# Designing a minibinder against ribosomal protein uL11

How does a small protein grip a surface with little charge to pair with? This site on large ribosomal subunit protein uL11 consists mostly of short stretches of helix and loop, mixing prolines and glycines with a few polar and hydrophobic side chains.

Target sequence: MAKKVQAYVKLQVAAGMANPSPPVGPALGQQGVNIMEFCKAFNAKTDSIEKGLPIPVVITVYADRSFTFVTKTPPAAVLLKKAAGIKSGSGKPNKDKVGKISRAQLQEIAQTKAADMTGADIEAMTRSIEGTARSMGLVVED

Starting binder: SREMAYRRLARKIVREGPRFRANAELIVEEARKAGSARELIRALESIGLRGEKIRELAREFFRNQ

Here is the predicted structure of the unmutated complex.
């Protein structure tokens, strides 16, 4: 008999930096989940990831107040900002360029994102990520 | 002792909501750090402990020390 799911909690949590403060504390405390237990488990699971990188997480809360969670790769926009060394995208991406990114960097991001996807075509994903980069005001270089 | 007072507060809060038992040590930690009822209420709300009874217990704690 599988445990009955009580709730799903969706958050973004900085890798290696989960703590009881918002947004983690209120979301889990309200559900009666052991906040520190989650923080320790999340930090252990994300130990190999760059500290501070925002990680999407989905927490499954069961009726007995136990939980499981899965982590996903950061959004493409987050990875692009990191790779290009920028803080924010452009409000006018066709006119106001805010940074540069190489095709090698786009391909690395595509490889990272492929871990979340079944049947991924890396070239198609690279083209999609390139489109996101251009919409943010990044100049794509060879 | 002061440590016993924090633990009494945590027990009172868990009596009001048994689901808070999993986070009793956080309640103690927040009580130890707070310098006023307002600070304690804010801290408890930040870990998901909301409600008028919770707020009243925090106010009572600082009245009685």
């Amino acid at each position: 008999m599988a445990k009955k799911v009580q709730a799903y909690v969706k958050l973004q949590v900085a890798a290696g930096m989960a703590n009881p403060s918002p947004p983690v504390g209120p979301a889990l405390g309200q559900q009666g989940v052991n906040i520190m237990e989650f923080c320790k488990a999340f930090n252990a699971k994300t130990d190999s990831i760059e500290k501070g990188l925002p990680i999407p997480v989905v927490i499954t809360v069961y009726a007995d107040r136990s939980f499981t969670f899965v982590t996903k790769t950061p959004p493409a926009a987050v990875l692009l900002k990191k790779a290009a060394g920028i803080k924010s995208g452009s409000g006018k991406p066709n006119k106001d360029k805010v940074g540069k990114i190489s095709r090698a960097q786009l391909q690395e991001i595509a490889q990272t994102k492929a871990a979340d996807m079944t049947g991924a075509d890396i070239e198609a994903m690279t083209r999609s990520i390139e489109g996101t980069a251009r919409s943010m005001g990044l100049v794509v270089e060879d | 002792s002061r440590e016993m007072a924090y633990r009494r507060l945590a027990r009172k809060i868990v009596r009001e909501g048994p689901r808070f038992r999993a986070n009793a040590e956080l309640i103690v930690e927040e009580a130890r750090k707070a310098g006023s009822a307002r600070e304690l209420i804010r801290a408890l709300e930040s870990i998901g402990l909301r409600g008028e009874k919770i707020r009243e217990l925090a106010r009572e704690f600082f009245r009685n020390q």

All structures and outcomes here are computed rather than measured, with each swap judged by comparing the scores of predicted interfaces. Every trial changes one binder residue in the template, meaning the best design so far.

## 1. Position 20

Problem: The binder's Phe20, in a loop, only grazes target Gly29. What does tyrosine in place of Phe20 do?

Solution: It comes out ahead in the prediction and joins the template. Tyr20 grazes the same glycine, so the contacts do not explain the gain.

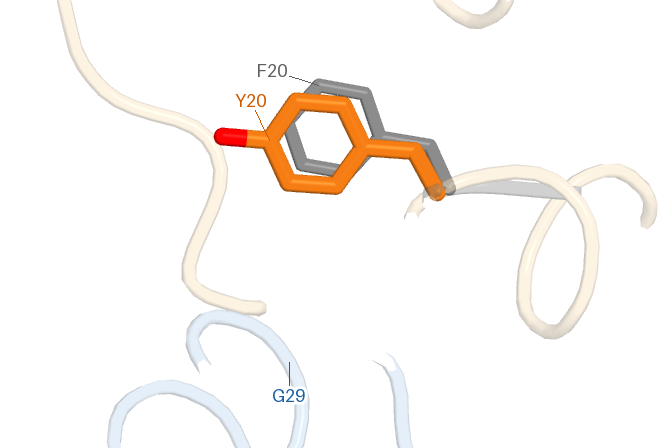
Tyrosine (orange) in place of Phe20 (gray), with target Gly29 (blue). Dashes in these pictures mark polar contacts in a single prediction; the text goes by what most predictions agree on, which may be fewer bonds.

## 2. Position 22

Problem: Loop residue Ala22 rests against target Asn34 and makes a backbone hydrogen bond to it. How does asparagine in place of Ala22 fare?

Solution: The variant outperforms the template in silico and replaces it. Asn22 keeps those contacts and adds a hydrogen bond to the backbone of target Gly32. That bond probably supplies the gain, since an amide can pair with exposed backbone and a methyl group cannot.

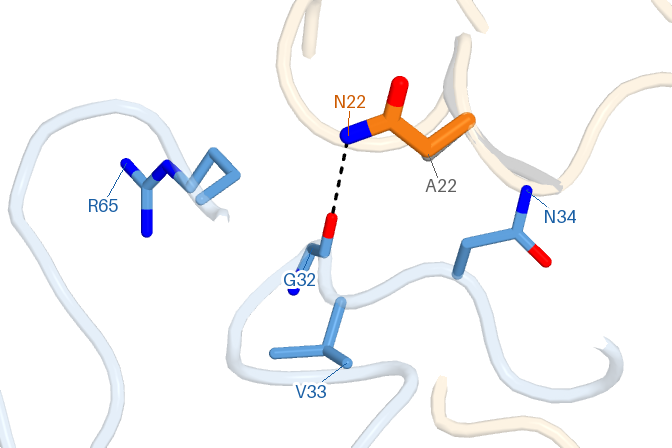
Asparagine in place of Ala22, with target Gly32, Val33, Asn34 and Arg65.

## 3. Position 23

Problem: Next along the loop, Asn23 hydrogen-bonds to the backbone of target Val33 and Ile35 and lies against that isoleucine. What follows from serine in place of Asn23?

Solution: The design falls far behind in the prediction, and no reliable bound arrangement emerges. Serine can form hydrogen bonds, but is probably too short to bridge the same backbone groups.

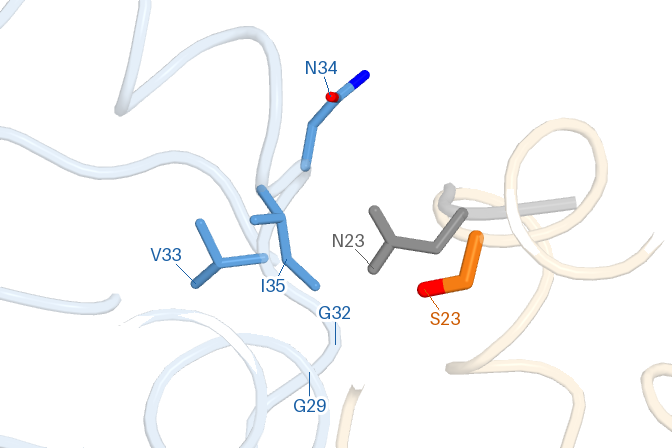
Serine in place of Asn23, with target Val33, Asn34 and Ile35.

## 4. Position 23

Problem: The template retains Asn23 and its bonds to the target backbone. What about glutamate in place of Asn23?

Solution: This swap is predicted to destabilize the complex greatly, and the binder's placement becomes uncertain. Glutamate is longer and its charged side chain cannot donate a hydrogen bond, so it likely mismatches backbone that suits an amide.

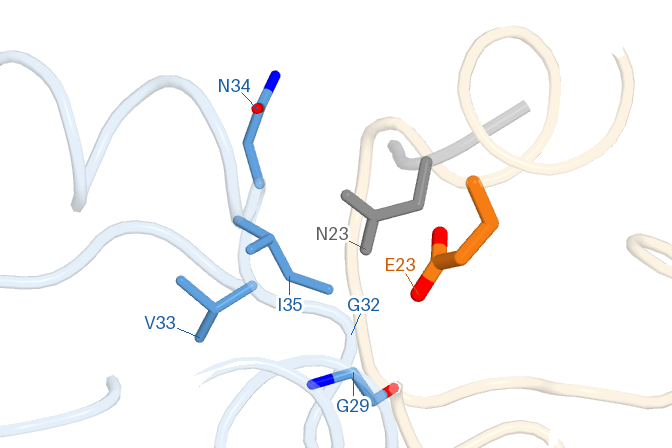
Glutamate in place of Asn23, overlaid on the template's pose, with target Val33, Asn34 and Ile35.

## 5. Position 47

Problem: Ile47, on the binder's third helix, nestles against target Ile35. What happens with histidine in place of Ile47?

Solution: The variant is far inferior by the score and cannot be placed with confidence. A polar ring is probably a poor substitute in a contact between aliphatic side chains, and its shape may matter too.

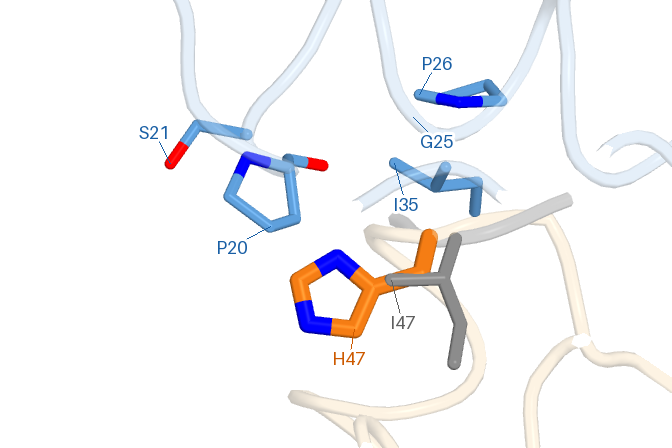
Histidine in place of Ile47, with target Pro20, Gly25 and Ile35.

## 6. Position 23

Problem: Besides bonding to backbone, Asn23 touches the target's hydrophobic Ile35. How does leucine in place of Asn23 compare?

Solution: It underperforms badly in silico, leaving no dependable binding geometry. Leucine roughly matches asparagine in size, but its side chain makes no hydrogen bonds. Taken with serine and glutamate, this suggests that the position needs both the amide's chemistry and its reach.

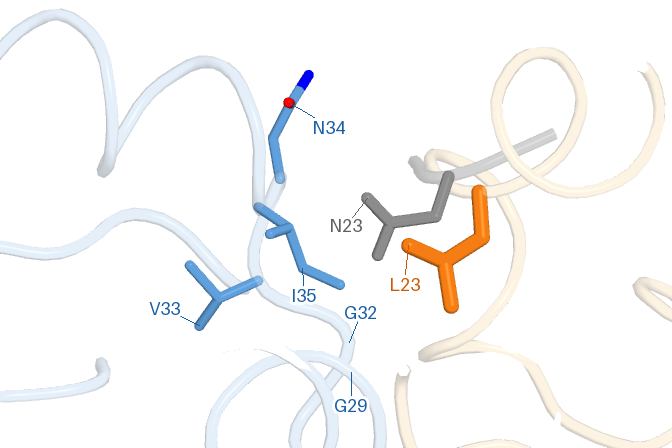
Leucine in place of Asn23, overlaid on the template's pose, with target Val33, Asn34 and Ile35.

## 7. Position 50

Problem: Arg50, in a binder loop, hydrogen-bonds to target Gln30. What is the effect of asparagine in place of Arg50?

Solution: The prediction is about level, so the template stands. Asn50 has no lasting contact with the target, which suggests that the original bond is worth little, perhaps because water can replace it.

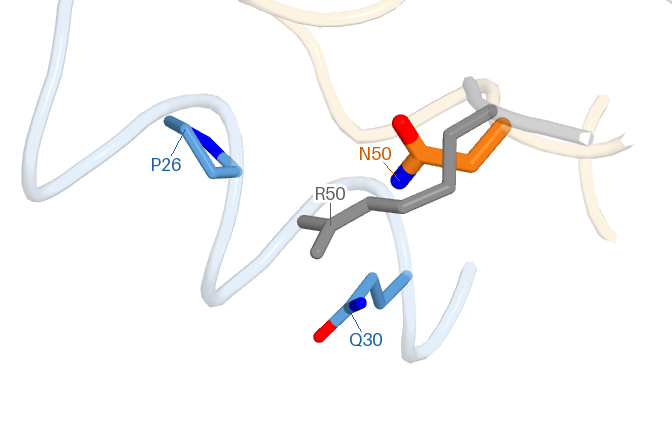
Asparagine in place of Arg50, with target Pro26 and Gln30.

## 8. Position 46

Problem: Ser46, on the third helix, sits against target Pro22. What does phenylalanine in place of Ser46 bring?

Solution: The swap is expected to hurt. Phe46 meets the same proline and finds no new partner. Aromatic rings often stack well on proline, but this spot may not accommodate the bulk.

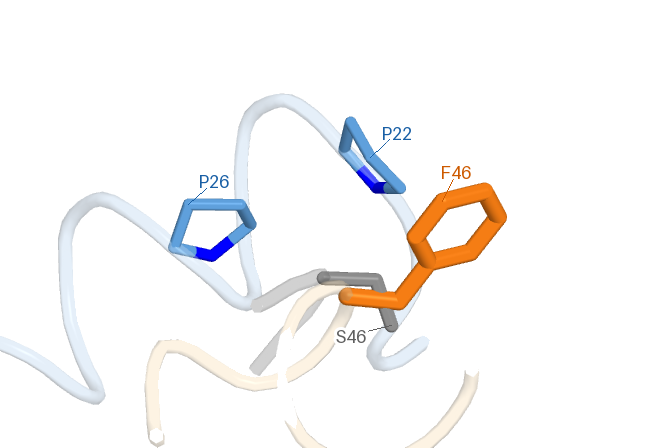
Phenylalanine in place of Ser46, with target Pro22 and Pro26.

## 9. Position 26

Problem: From the second helix, Leu26 presses into target Pro20, Ile35 and Met36. Does isoleucine in place of Leu26 change anything?

Solution: Yes, it comes out behind in the prediction. Ile26 has the same partners, so the cause may be subtler: branching next to the backbone alters the fit and is less favorable in a helix.

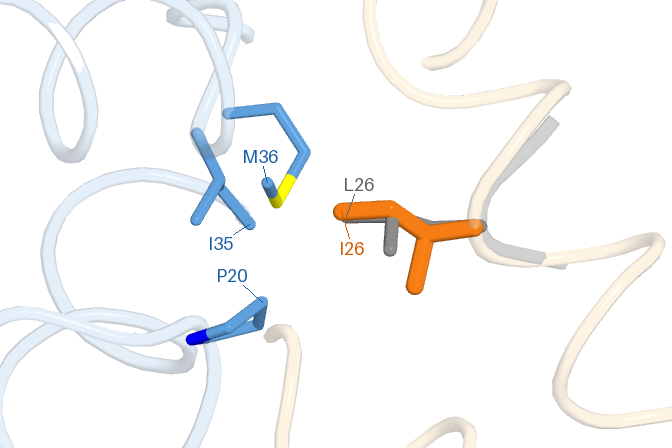
Isoleucine in place of Leu26, with target Pro20, Ile35 and Met36.

## 10. Position 48

Problem: Loop residue Gly48 skims target Gly25, Pro26, Gly29 and Gln30. What comes of leucine in place of Gly48?

Solution: The complex is predicted to be much less stable. Leu48 leans on target Pro26 and Gln30, while binder Arg19 loses its packing against target Gly32 and Arg65. The added side chain probably wedges into a tight spot and shifts the binder.

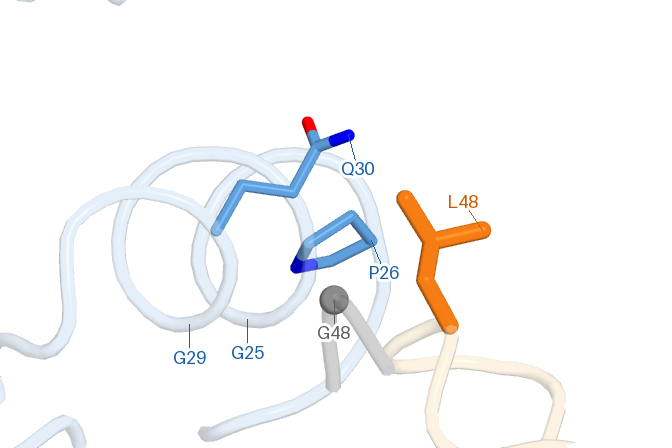
Leucine in place of Gly48, with target Gly25, Pro26, Gly29 and Gln30.

## 11. Position 38

Problem: Arg38, on the third helix, makes no consistent contact with the target. Does reversing its charge, with glutamate in place of Arg38, matter?

Solution: By the score it is essentially a tie, and the template is kept. Glu38 also stays clear of the target, which probably explains why either charge is tolerated.

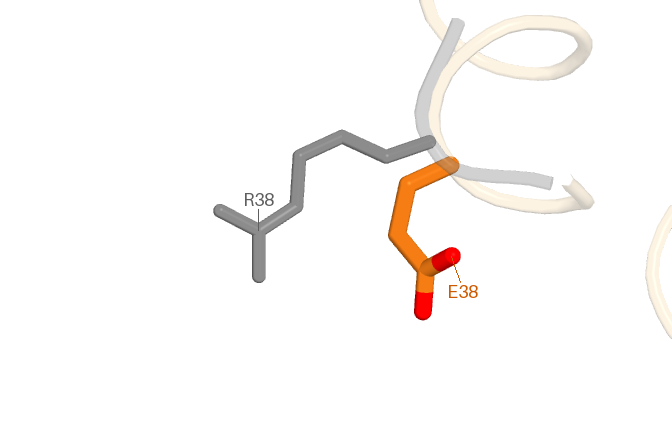
Glutamate in place of Arg38, with no target residue near enough to show.

## 12. Position 50

Problem: Arg50 still offers its hydrogen bond to target Gln30. Where does glutamate in place of Arg50 rank?

Solution: It runs about even in silico and is not adopted. Glu50 merely brushes the glutamine. With positive, neutral and negative residues scoring alike, this position appears to contribute little.

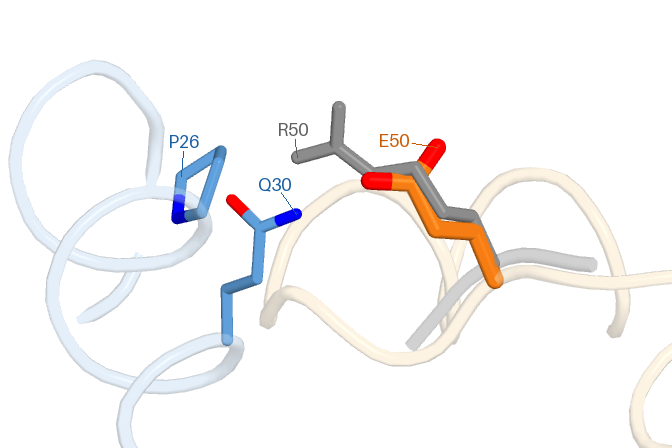
Glutamate in place of Arg50, with target Pro26 and Gln30.

## 13. Position 30

Problem: The binder's Glu30, on the second helix, has no regular partner on the target. What should we expect from leucine in place of Glu30?

Solution: The variant is superior by the score and becomes the template. Leu30 also lacks a regular partner, but contacts shift elsewhere. Binder Tyr20 settles onto target Gly29, binder Ile47 onto target Pro20, and binder Arg21 nears the like-charged target Arg65. Binder Arg19 eases off target Gly32 and Arg65, and binder Asn22 stops packing against target Asn34. Leucine may steady its helix and adjust the binder's seating, though these mixed changes establish no cause.

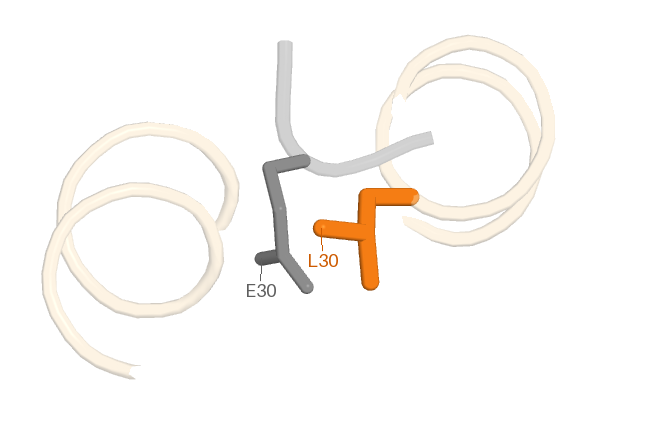
Leucine in place of Glu30, with no target residue near enough to show.

## 14. Position 19

Problem: Loop residue Arg19 now only brushes target Gly29, Gln30 and Gly32. How does glutamine in place of Arg19 perform?

Solution: It is expected to hurt a great deal. Gln19 grazes target Gly32 and Arg65. Binder Tyr20 and Leu26 lose their packing against target Gly29 and Met36, respectively, while binder Asn22 and Ile47 regain theirs against target Asn34 and Ile35. Binder Arg21 withdraws from target Arg65. The interface seems to shift, but the contacts leave the size of the loss unexplained.

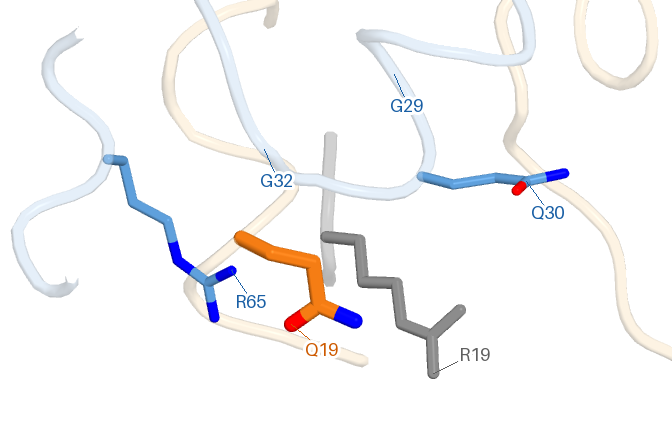
Glutamine in place of Arg19, with target Gly29, Gln30, Gly32 and Arg65.

## 15. Position 19

Problem: Arg19 carries a positive charge while lightly touching target Gly29, Gln30 and Gly32. What if we keep the charge, with lysine in place of Arg19?

Solution: Lysine underperforms the template in silico. It hydrogen-bonds to the backbone of target Gln30 and lies against target Gly32 and Arg65, while binder Tyr20 again loosens from target Gly29. Charge alone apparently does not reproduce what arginine provides.

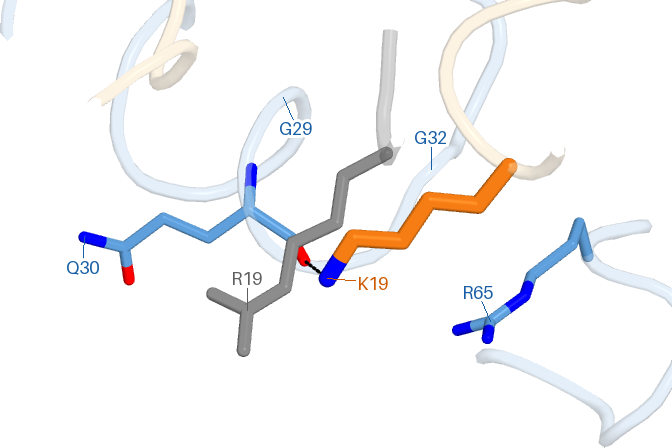
Lysine in place of Arg19, with target Gly29, Gln30, Gly32 and Arg65.

## 16. Position 46

Problem: In this template, Ser46 makes glancing contact with target Pro20, Ser21, Pro22 and Pro26. What results from isoleucine in place of Ser46?

Solution: The design is inferior by the score, although Ile46 rests against target Ser21. As with phenylalanine, a larger hydrophobic group seems to suit this spot less than a small polar one.

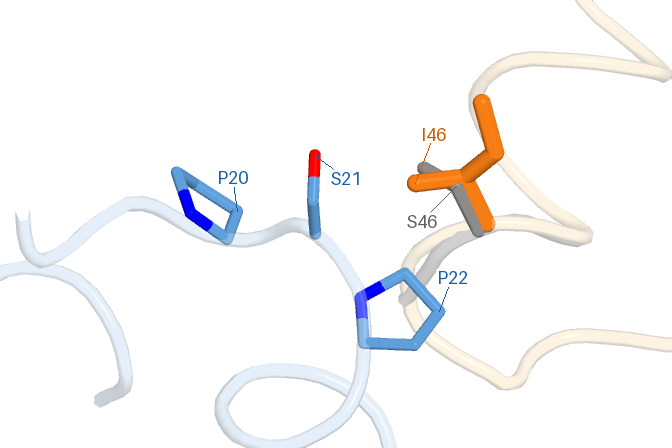
Isoleucine in place of Ser46, with target Pro20, Ser21 and Pro22.

## 17. Position 22

Problem: Asn22 hydrogen-bonds to the backbone of target Gly32 and, through its own backbone, to target Asn34. What does tryptophan in place of Asn22 do?

Solution: It is predicted to destabilize the complex severely, and no trustworthy placement is found. The large ring probably cannot reproduce the amide's bond and may crowd the target loop.

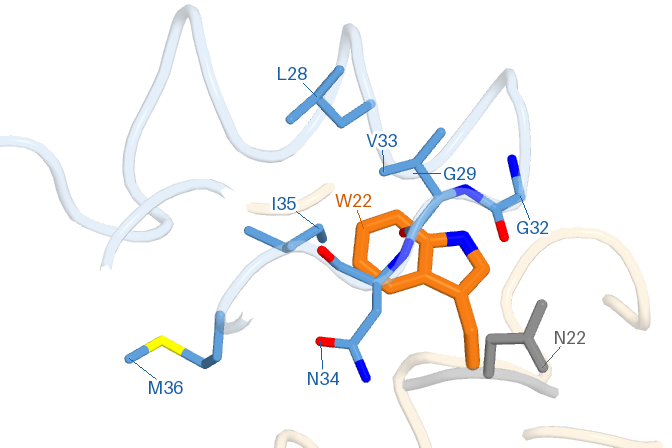
Tryptophan in place of Asn22, overlaid on the template's pose, with target Gly32, Val33 and Asn34.

## 18. Position 47

Problem: Ile47 now rests on target Pro20. How does the design respond to phenylalanine in place of Ile47?

Solution: It comes out far behind in the prediction. Phe47 meets target Pro20, Gly25 and Ile35, binder Tyr20 gains a hydrogen bond to the backbone of target Gln30, and binder Asn22 closes against target Asn34. These added contacts do not account for the loss. Since histidine also fares badly, a ring may be a poor fit here.

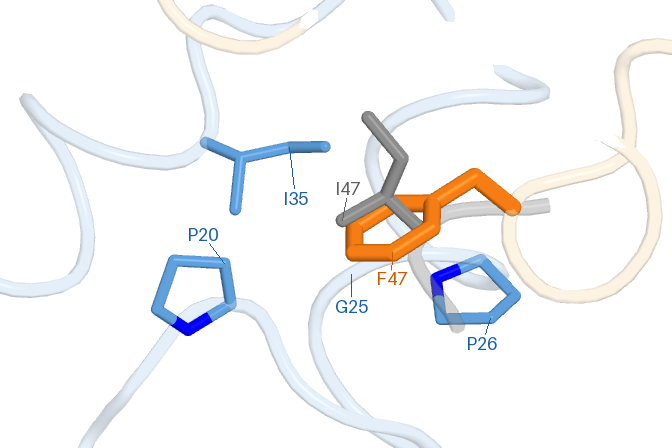
Phenylalanine in place of Ile47, with target Pro20, Gly25, Pro26 and Ile35.

## 19. Position 19

Problem: Arg19 remains in light contact with target Gly29, Gln30 and Gly32. What happens without a side chain, with glycine in place of Arg19?

Solution: The variant underperforms in silico, so arginine stays. Gly19 just skims target Gly29 and Gly32. Arginine leads every alternative tried, but the contacts do not show why glycine costs less than glutamine.

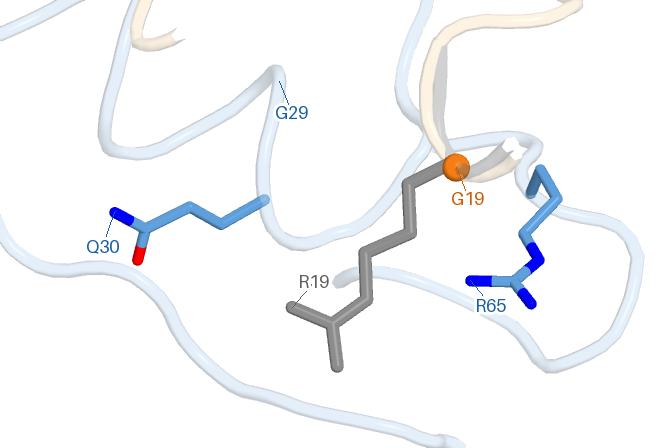
Glycine in place of Arg19, with target Gly29, Gln30 and Arg65.

## What does this target want from a binder?

The best design carries tyrosine in place of Phe20, asparagine in place of Ala22 and leucine in place of Glu30. It far outperforms the start in silico, and its interface is predicted with confidence.

Final binder: SREMAYRRLARKIVREGPRYRNNAELIVELARKAGSARELIRALESIGLRGEKIRELAREFFRNQ

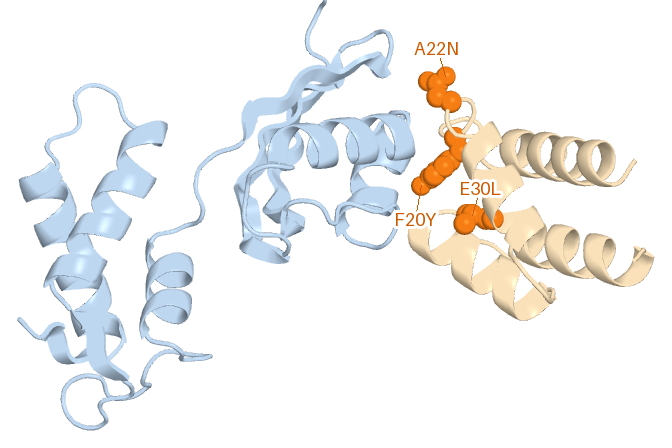
The final complex, with the target pale blue, the binder pale orange and the side chains that differ from the start as orange spheres.

The predictions favor a binder that pairs short amides with the target's backbone. Binder Asn23 engages target Val33 and Ile35, and binder Asn22 engages target Gly32. Beside these bonds, they favor aliphatic side chains of a particular shape: binder Leu26 against target Pro20, Ile35 and Met36, and binder Ile47 against that same proline.

Around this core, the preferred binder residues are arginine at 19, tyrosine at 20, serine at 46 and glycine at 48, with leucine at 30 apparently helping indirectly. Positions 38 and 50 tolerate the charge changes tried.

The predictions argue against replacing binder Asn23, Leu26 or Arg19, even with similar residues, and against rings at 47, tryptophan at 22 or hydrophobic bulk at 46 and 48, even where the larger side chain touches more of the target.